Client: The target is the sulfurtransferase complex subunit TusB from Simiduia.

Target sequence: MTTLHIVSKSLANADVQIALVTAQKKDAIVLIGDAVYALFDKSTIETKAKIFALSPDLNARGLDISTDTIQTIVELVDYAGFVKLTESHHPIVSWY

Starting nanobody sequence: EVQLVESGGGLVQPGGSLRLSCAASGRTSRTLFMGWYRQAPGKGRELVAGILAGDGSTGYADSVKGRFTISRDNAKNTLYLQMNSLRPEDTAVYYCAFLIAASPTPPSEVHRYWGQGTLVTVSS

Structure prediction before any mutation:
């Protein structure tokens, strides 16, 4: 099993950046809440882990990445996908 | 310790309605996600509806959209599932689950808690 990082605060935060840099390729990072704004500042996204973003949180903020190249490094998930991530990773760690 | 107790299940005819309740007790102050799941005989457990605690946004499985409504009452510390227009394929044991951060300071491990389940049978 590999770690799931649930991030709901700015990726510019130092402790989050350390987690991103040290994460392994098998780890997952899911951006929720205001953390989804990081998709529009690619300089804060430096990690070996898979990056997911909760699409309802993008939609609630009026954000659309359908034509953005960021889609090559981030996968959108709905609530069912979010739940699947929490079931397929251990431990689960929240950054708030 | 967190405890979740579901209630409100029963036998109902197709087209009928039921309201499920999930009363939560213990330390729930750092809940990240609350959801209703169901498990039909011989099948895996599936998410039916969920709420993110932060912004209160909700999501539903395609099979229940427009028929089921998830809601919470923070004063009673209770999660609800209003089920309308019930169909035989909705027959299952329904469970509530909470994802709760264990520590008041990040980074925090997150634990999943389950209720005991409540049976819903939709049959003519």
């Amino acid at each position: 099993m590999t770690t799931l990082h649930i991030v709901s605060k700015s990726l510019a935060n130092a402790d989050v950046q350390i987690a991103l840099v040290t994460a392994q390729k098998k780890d997952a990072i899911v951006l929720i809440g205001d953390a989804v704004y990081a998709l529009f500042d690619k300089s804060t996204i430096e990690t070996k882990a898979k990056i997911f973003a909760l699409s309802p949180d993008l939609n609630a903020r009026g954000l659309d990445i359908s034509t953005d190249t960021i889609q090559t490094i981030v996968e959108l998930v709905d609530y069912a996908g979010f739940v699947k991530l929490t079931e397929s990773h251990h431990p689960i760690v929240s950054w708030y | 310790e967190v405890q979740l107790v579901e209630s409100g299940g029963g036998l109902v005819q197709p087209g009928g309605s039921l309201r499920l309740s999930c009363a939560a007790s213990g330390r729930t102050s750092r809940t990240l996600f609350m959801g209703w799941y169901r498990q039909a005989p011989g099948k895996g457990r599936e998410l039916v509806a969920g709420i993110l605690a932060g912004d209160g946004s909700t999501g539903y499985a395609d099979s229940v959209k427009g028929r089921f409504t998830i809601s919470r009452d923070n004063a009673k510390n209770t999660l609800y599932l209003q089920m309308n227009s019930l169909r035989p394929e909705d027959t299952a044991v329904y469970y509530c689950a909470f994802l709760i951060a264990a520590s008041p300071t990040p980074p925090s491990e997150v634990h999943r808690y389950w209720g005991q389940g409540t049976l819903v049978t939709v049959s003519s």

Consultant: Every structure here is predicted, and every binding outcome is computed from those structures rather than measured.

Client: Numbering each chain sequentially, what do Asp55Tyr and Pro104Leu do in the nanobody?

Consultant: In CDR2, Asp55 sits near a like charge, target Asp57, while Pro104 in CDR3 grazes target Tyr96. The pair is predicted to be tolerated, with no real gain, so the parent stays. Tyr55 hydrogen-bonds to target Asp34 and Arg61 and rests against the latter, binder Leu52 picks up target Phe82, and Leu104 has no lasting contact. The added contacts bring no net benefit, perhaps because the substitutions offset each other.

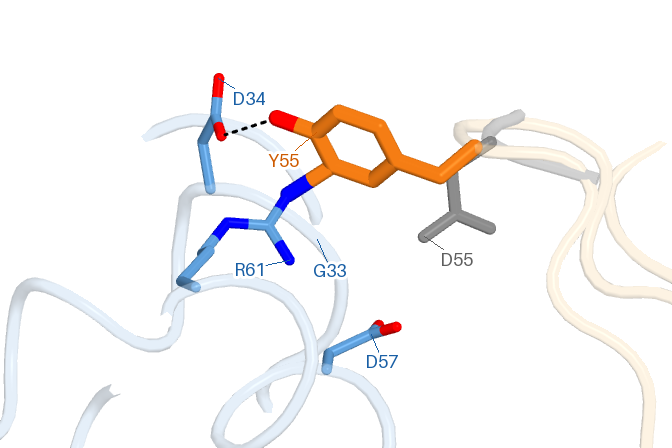
Asp55Tyr is shown with the old side chain in gray, the new one in orange, and target Asp34, Asp57 and Arg61 in blue. Here and below, any dashes link polar atoms that lie close in one sampled model; the description keeps to bonds found in a majority of the models.

Client: What about Glu109Pro in CDR3?

Consultant: Glu109 only brushes target Ile92. Predicted affinity holds steady, and the parent is kept. Proline makes the same light contact, and binder Val110 gains packing against target Val93. The glutamate side chain appears dispensable.

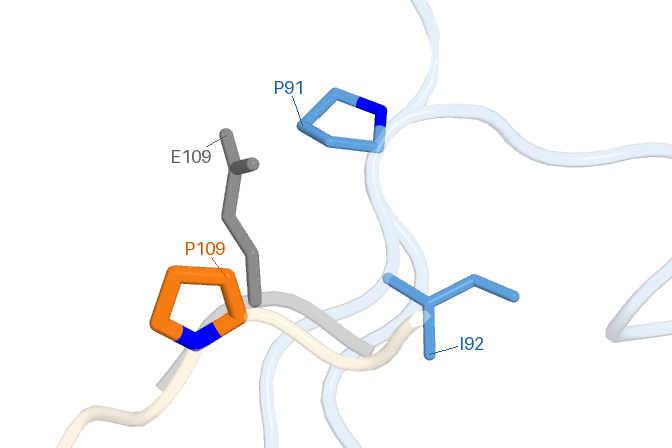
Glu109Pro is shown beside target Pro91 and Ile92.

Client: How does Pro107His with Arg112Leu fare?

Consultant: Both lie in CDR3. Pro107 rests on target Trp95, while Arg112 hydrogen-bonds to the side chain and backbone of target Thr86 and lies against it and Glu87. This candidate is far less likely to bind, by the model, and has no reliable placement on the target. Leucine cannot make arginine's side-chain hydrogen bonds, and histidine may loosen the loop; either could be responsible.

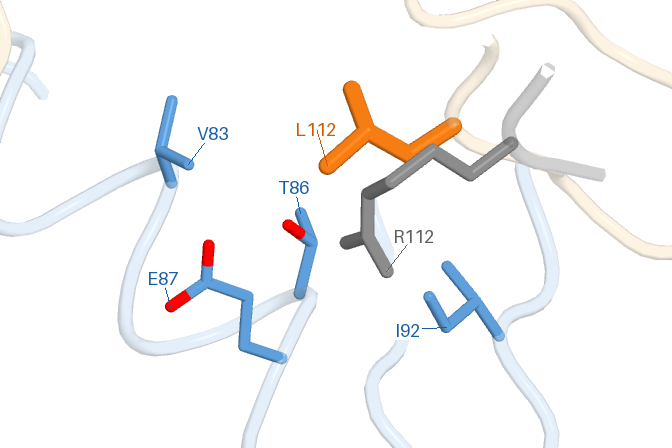
Arg112Leu is shown with target Val83, Thr86, Glu87 and Ile92.

Client: And Gly59Ser with Pro106Val?

Consultant: Gly59 in CDR2 lightly touches target Tyr79, and Pro106 in CDR3 nestles against target Trp95 and Tyr96. Predicted affinity falls, and the binding arrangement becomes uncertain. Proline rings pack well on aromatic side chains, so losing one is a plausible cause, though this pair does not isolate it.

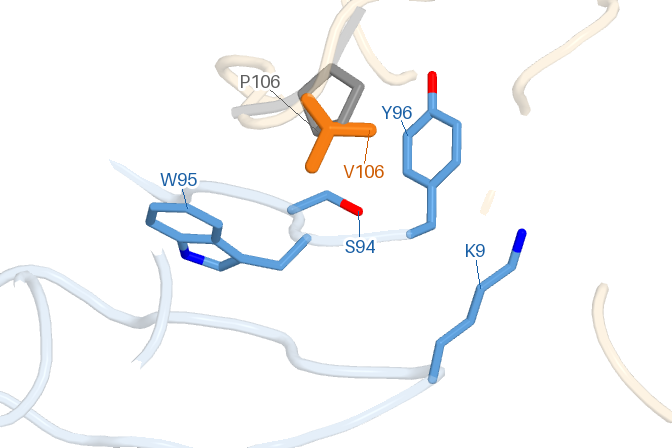
Pro106Val is shown near target Trp95 and Tyr96.

Client: What does Gly59Thr do alone?

Consultant: It replaces the glycine at the edge of target Tyr79. The candidate is about as likely to bind as the parent, by the model, and is not carried forward. Thr59 skims target Tyr79 and Ala80. Binder framework residue Tyr37 trades target Val83 for packing and a hydrogen bond with Glu87. Target Phe82 exchanges binder Phe33 for Leu52, and binder Arg112 loses its packing on target Thr86. These shifts seem to balance.

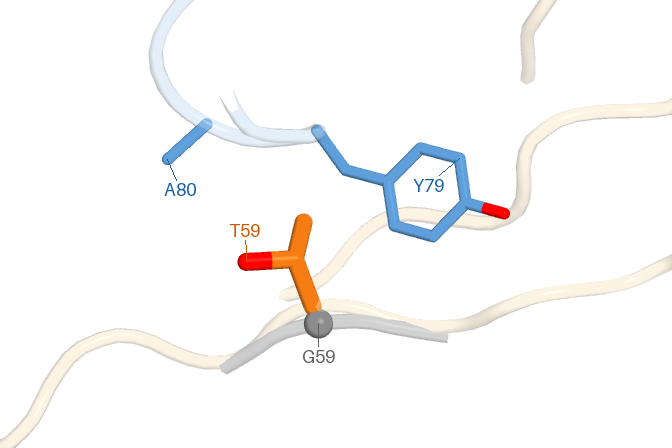
Gly59Thr is shown by target Tyr79 and Ala80, with the old binder laid onto the new pose.

Client: What happens with Ala101Leu and Ser108Leu in CDR3?

Consultant: Ala101 hardly reaches target Tyr96. Ser108 sits against that tyrosine and forms a backbone-to-backbone hydrogen bond with target Ser94. The combination is predicted to be severely damaging, leaving no dependable complex. Two bulkier side chains may crowd the place where the loop pairs with the target's strand.

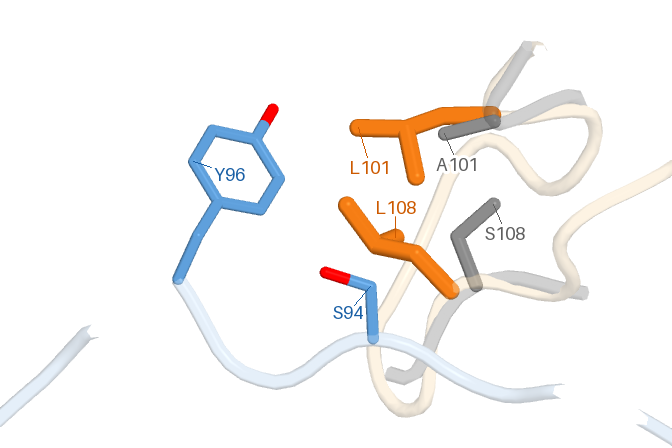
Ser108Leu and Ala101Leu are shown with target Ser94 and Tyr96.

Client: How about Gly59Arg?

Consultant: The parent's glycine again has just a glancing contact with target Tyr79. Predicted affinity falls sharply, and the new contacts cannot be trusted. Since threonine is tolerated, glycine itself seems unnecessary; arginine's length or charge is the likelier problem.

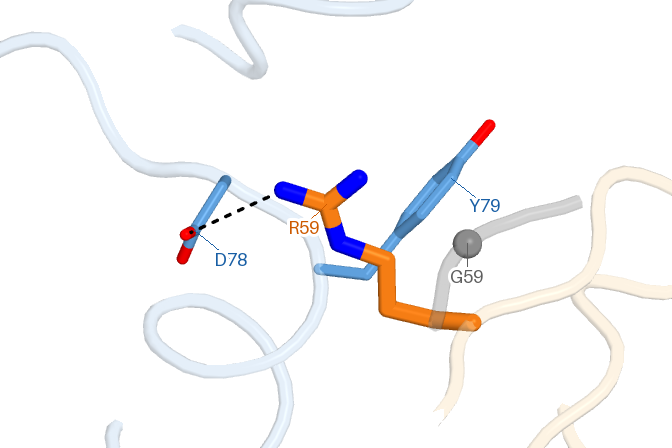
Gly59Arg is shown next to target Asp78 and Tyr79.

Client: What comes of Leu32Gly with Glu109Arg?

Consultant: Leu32 in CDR1 grazes target Ile6 and Ser94, and Glu109 grazes target Ile92. By the model, this candidate is less likely to bind, and its position on the target is unclear. Such faint contacts explain little. Glycine might loosen CDR1, or the charge reversal might disturb CDR3.

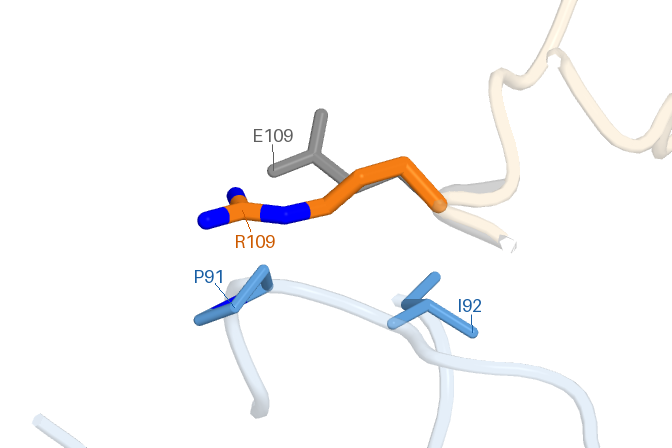
Glu109Arg is shown with target Pro91 and Ile92.

Client: And Gly50Ser together with Pro107Ile?

Consultant: Gly50 in CDR2 just reaches target Tyr79, and Pro107 lies on target Trp95. The pair is predicted to be damaging, with no well-defined complex. Both candidates that replace Pro107 lose ground, which suggests its rigid ring matters, but each carries a second substitution.

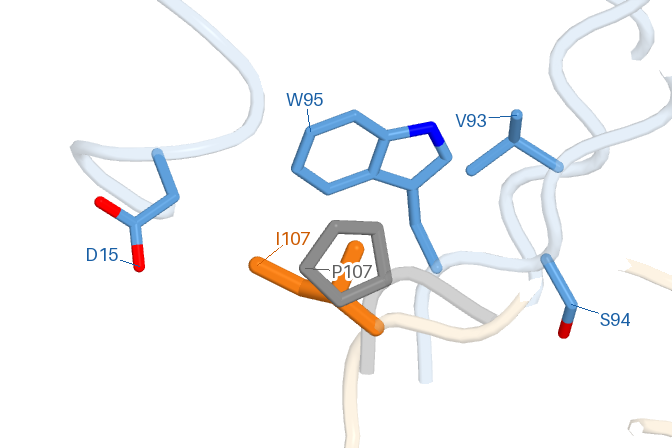
Pro107Ile is shown near target Val93, Ser94 and Trp95.

Client: What does Arg112Ser do by itself?

Consultant: Arg112 supplies the hydrogen bonds to target Thr86 and packing along Thr86 and Glu87. With serine, predicted affinity falls and the placement becomes unreliable. Serine can donate a hydrogen bond, but is probably too short to reach the end of this target helix.

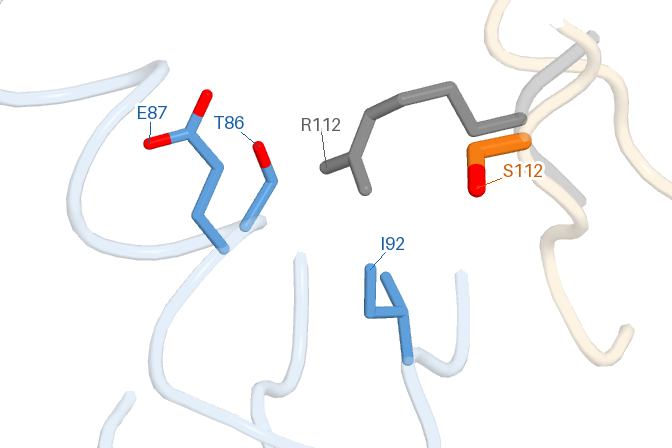
Arg112Ser is shown with target Thr86, Glu87 and Ile92.

Client: And Arg112Asp?

Consultant: This removes the same contacts with target Thr86 and Glu87. It is predicted to be very damaging, and no credible arrangement emerges. Aspartate is also short, and its negative charge would lie near target Glu87, which may explain why it costs more than serine.

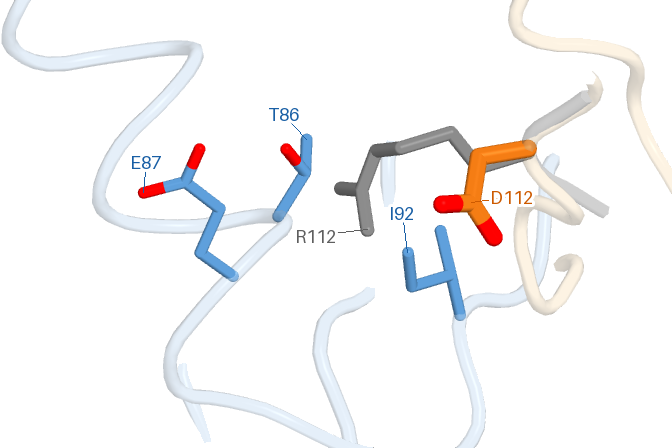
Arg112Asp is shown by target Thr86, Glu87 and Ile92, with the variant laid onto the earlier design's pose.

Client: What about Gly50Asn with Ser57Val in CDR2?

Consultant: Gly50 scarcely touches target Tyr79, whereas Ser57 hydrogen-bonds to it through both backbone and side chain. Predicted affinity rises, and this candidate becomes the parent. Asn50 now packs against the tyrosine, while Val57 only brushes it. Filling the space beside the ring may outweigh the lost hydrogen bonds, although neither substitution can take the credit alone.

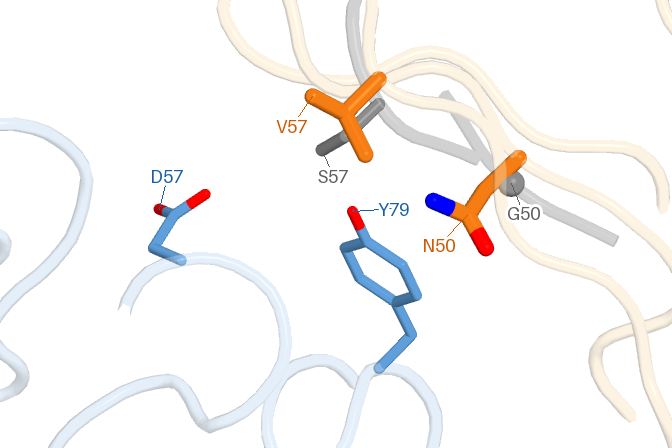
Ser57Val and Gly50Asn are shown with target Asp57 and Tyr79.

Client: How does Phe33Thr fare on that parent?

Consultant: Phe33 in CDR1 presses against Phe82 and Val83 on a target helix. The candidate is much less likely to bind, by the model, and cannot be placed with confidence. Small, polar threonine probably fails to cover this hydrophobic patch as the aromatic ring does.

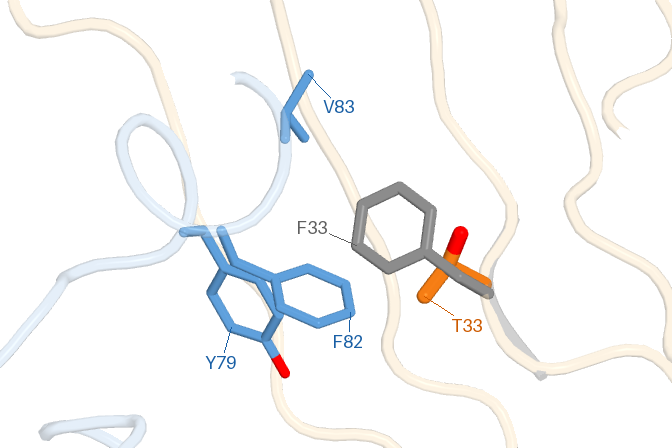
Phe33Thr is shown beside target Tyr79, Phe82 and Val83.

Client: What follows from Asn50Gly with Val57Thr?

Consultant: Asn50 leans on target Tyr79, and Val57 skims it. Predicted affinity falls. Thr57 makes a backbone hydrogen bond to the tyrosine, but Gly50 is left with marginal contact. This fits the idea that packing from position 50 is worth more than that bond, though again both positions change together.

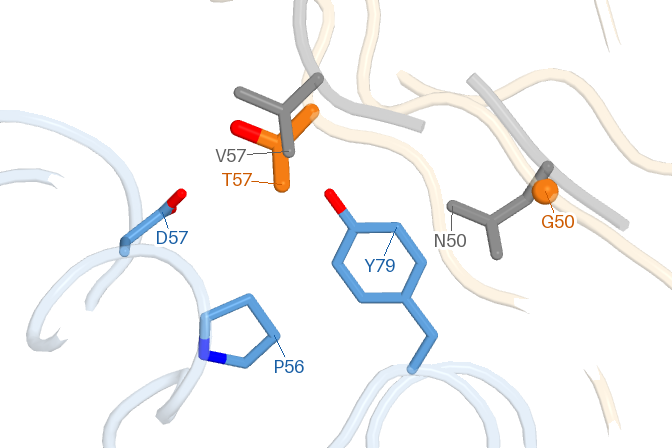
Val57Thr and Asn50Gly are shown with target Pro56, Asp57 and Tyr79.

Client: What about Ser108Asn?

Consultant: Ser108 pairs its backbone with target Ser94 and rests against target Tyr96. The substitution is predicted to be damaging. Asn108 keeps both interactions, and binder Val110 even adds packing on target Val93, so the contacts do not explain the loss. The site may simply prefer a small residue.

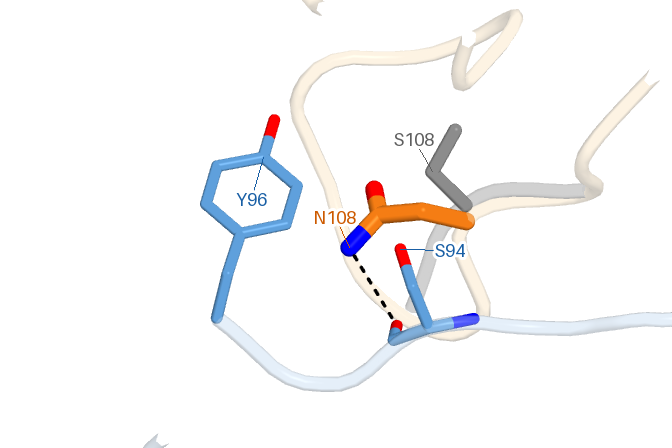
Ser108Asn is shown near target Ser94 and Tyr96.

Client: And Asn50Asp combined with Ser108Arg?

Consultant: Asn50 packs against target Tyr79, and Ser108 meets target Ser94 and Tyr96. Predicted affinity falls steeply, with no trustworthy complex to inspect. Burying a charge beside the tyrosine could be costly, as could fitting arginine into serine's space, and the two effects cannot be separated.

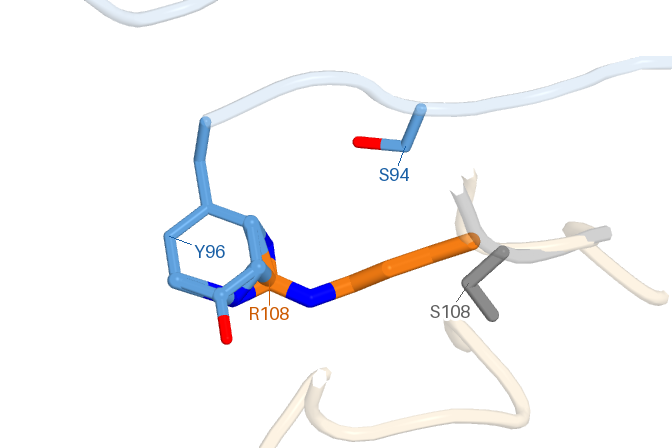
Ser108Arg is shown with target Ser94 and Tyr96.

Client: What does Gly54Ile do?

Consultant: Gly54 in CDR2 has no consistent contact with the target. This candidate is far more likely to bind, by the model, and becomes the parent. Ile54 packs against Ser8 in a target loop, and Leu99 in the binder's CDR3 gains contact with target Phe82. The branched side chain probably fills unused space, extending the interface without giving up an existing side-chain contact at that position.

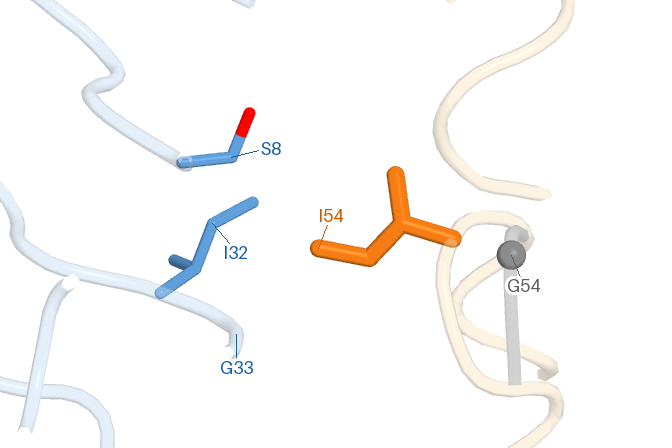
Gly54Ile is shown beside target Ser8, Ile32 and Gly33.

Client: Which design is best overall?

Consultant: It is the one carrying Gly50Asn, Gly54Ile and Ser57Val, all in CDR2. Its predicted affinity is far above that of the starting nanobody, and its interface is modelled with confidence.

Final sequence: EVQLVESGGGLVQPGGSLRLSCAASGRTSRTLFMGWYRQAPGKGRELVANILAIDGVTGYADSVKGRFTISRDNAKNTLYLQMNSLRPEDTAVYYCAFLIAASPTPPSEVHRYWGQGTLVTVSS

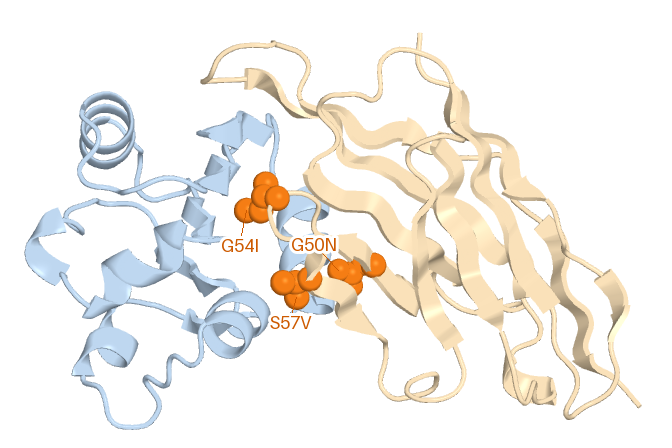
The whole final complex is shown with the target in pale blue, the binder in pale orange, and the Gly50Asn, Gly54Ile and Ser57Val side chains as orange spheres.

Client: So what does this target want from a binder?

Consultant: The predictions favor covering the helical patch of target Tyr79, Phe82 and Val83 with aromatic and aliphatic side chains. Binder Phe33 touches all three in the final design, supported by Tyr37, Leu47, Leu52 and Leu99. They also favor added packing from CDR2: a branched hydrophobic residue at 54 against target Ser8, and neutral Asn50 against target Tyr79, in combination with binder Val57.

In CDR3, they favor keeping the backbone pairing of binder Ser108 and Val110 with target Ser94 and Ile92, with a small side chain at 108. The binder's prolines at 106 and 107 seem worth keeping against target Tyr96 and Trp95, though that evidence comes from paired substitutions. Binder position 112 appears to need a long, positively charged hydrogen-bond donor that reaches target Thr86.

In the binder, the predictions argue against shrinking Phe33, putting a short or acidic residue at 112, enlarging Ser108, or placing arginine at 59. Extra hydrogen bonds alone are no assurance of higher predicted affinity.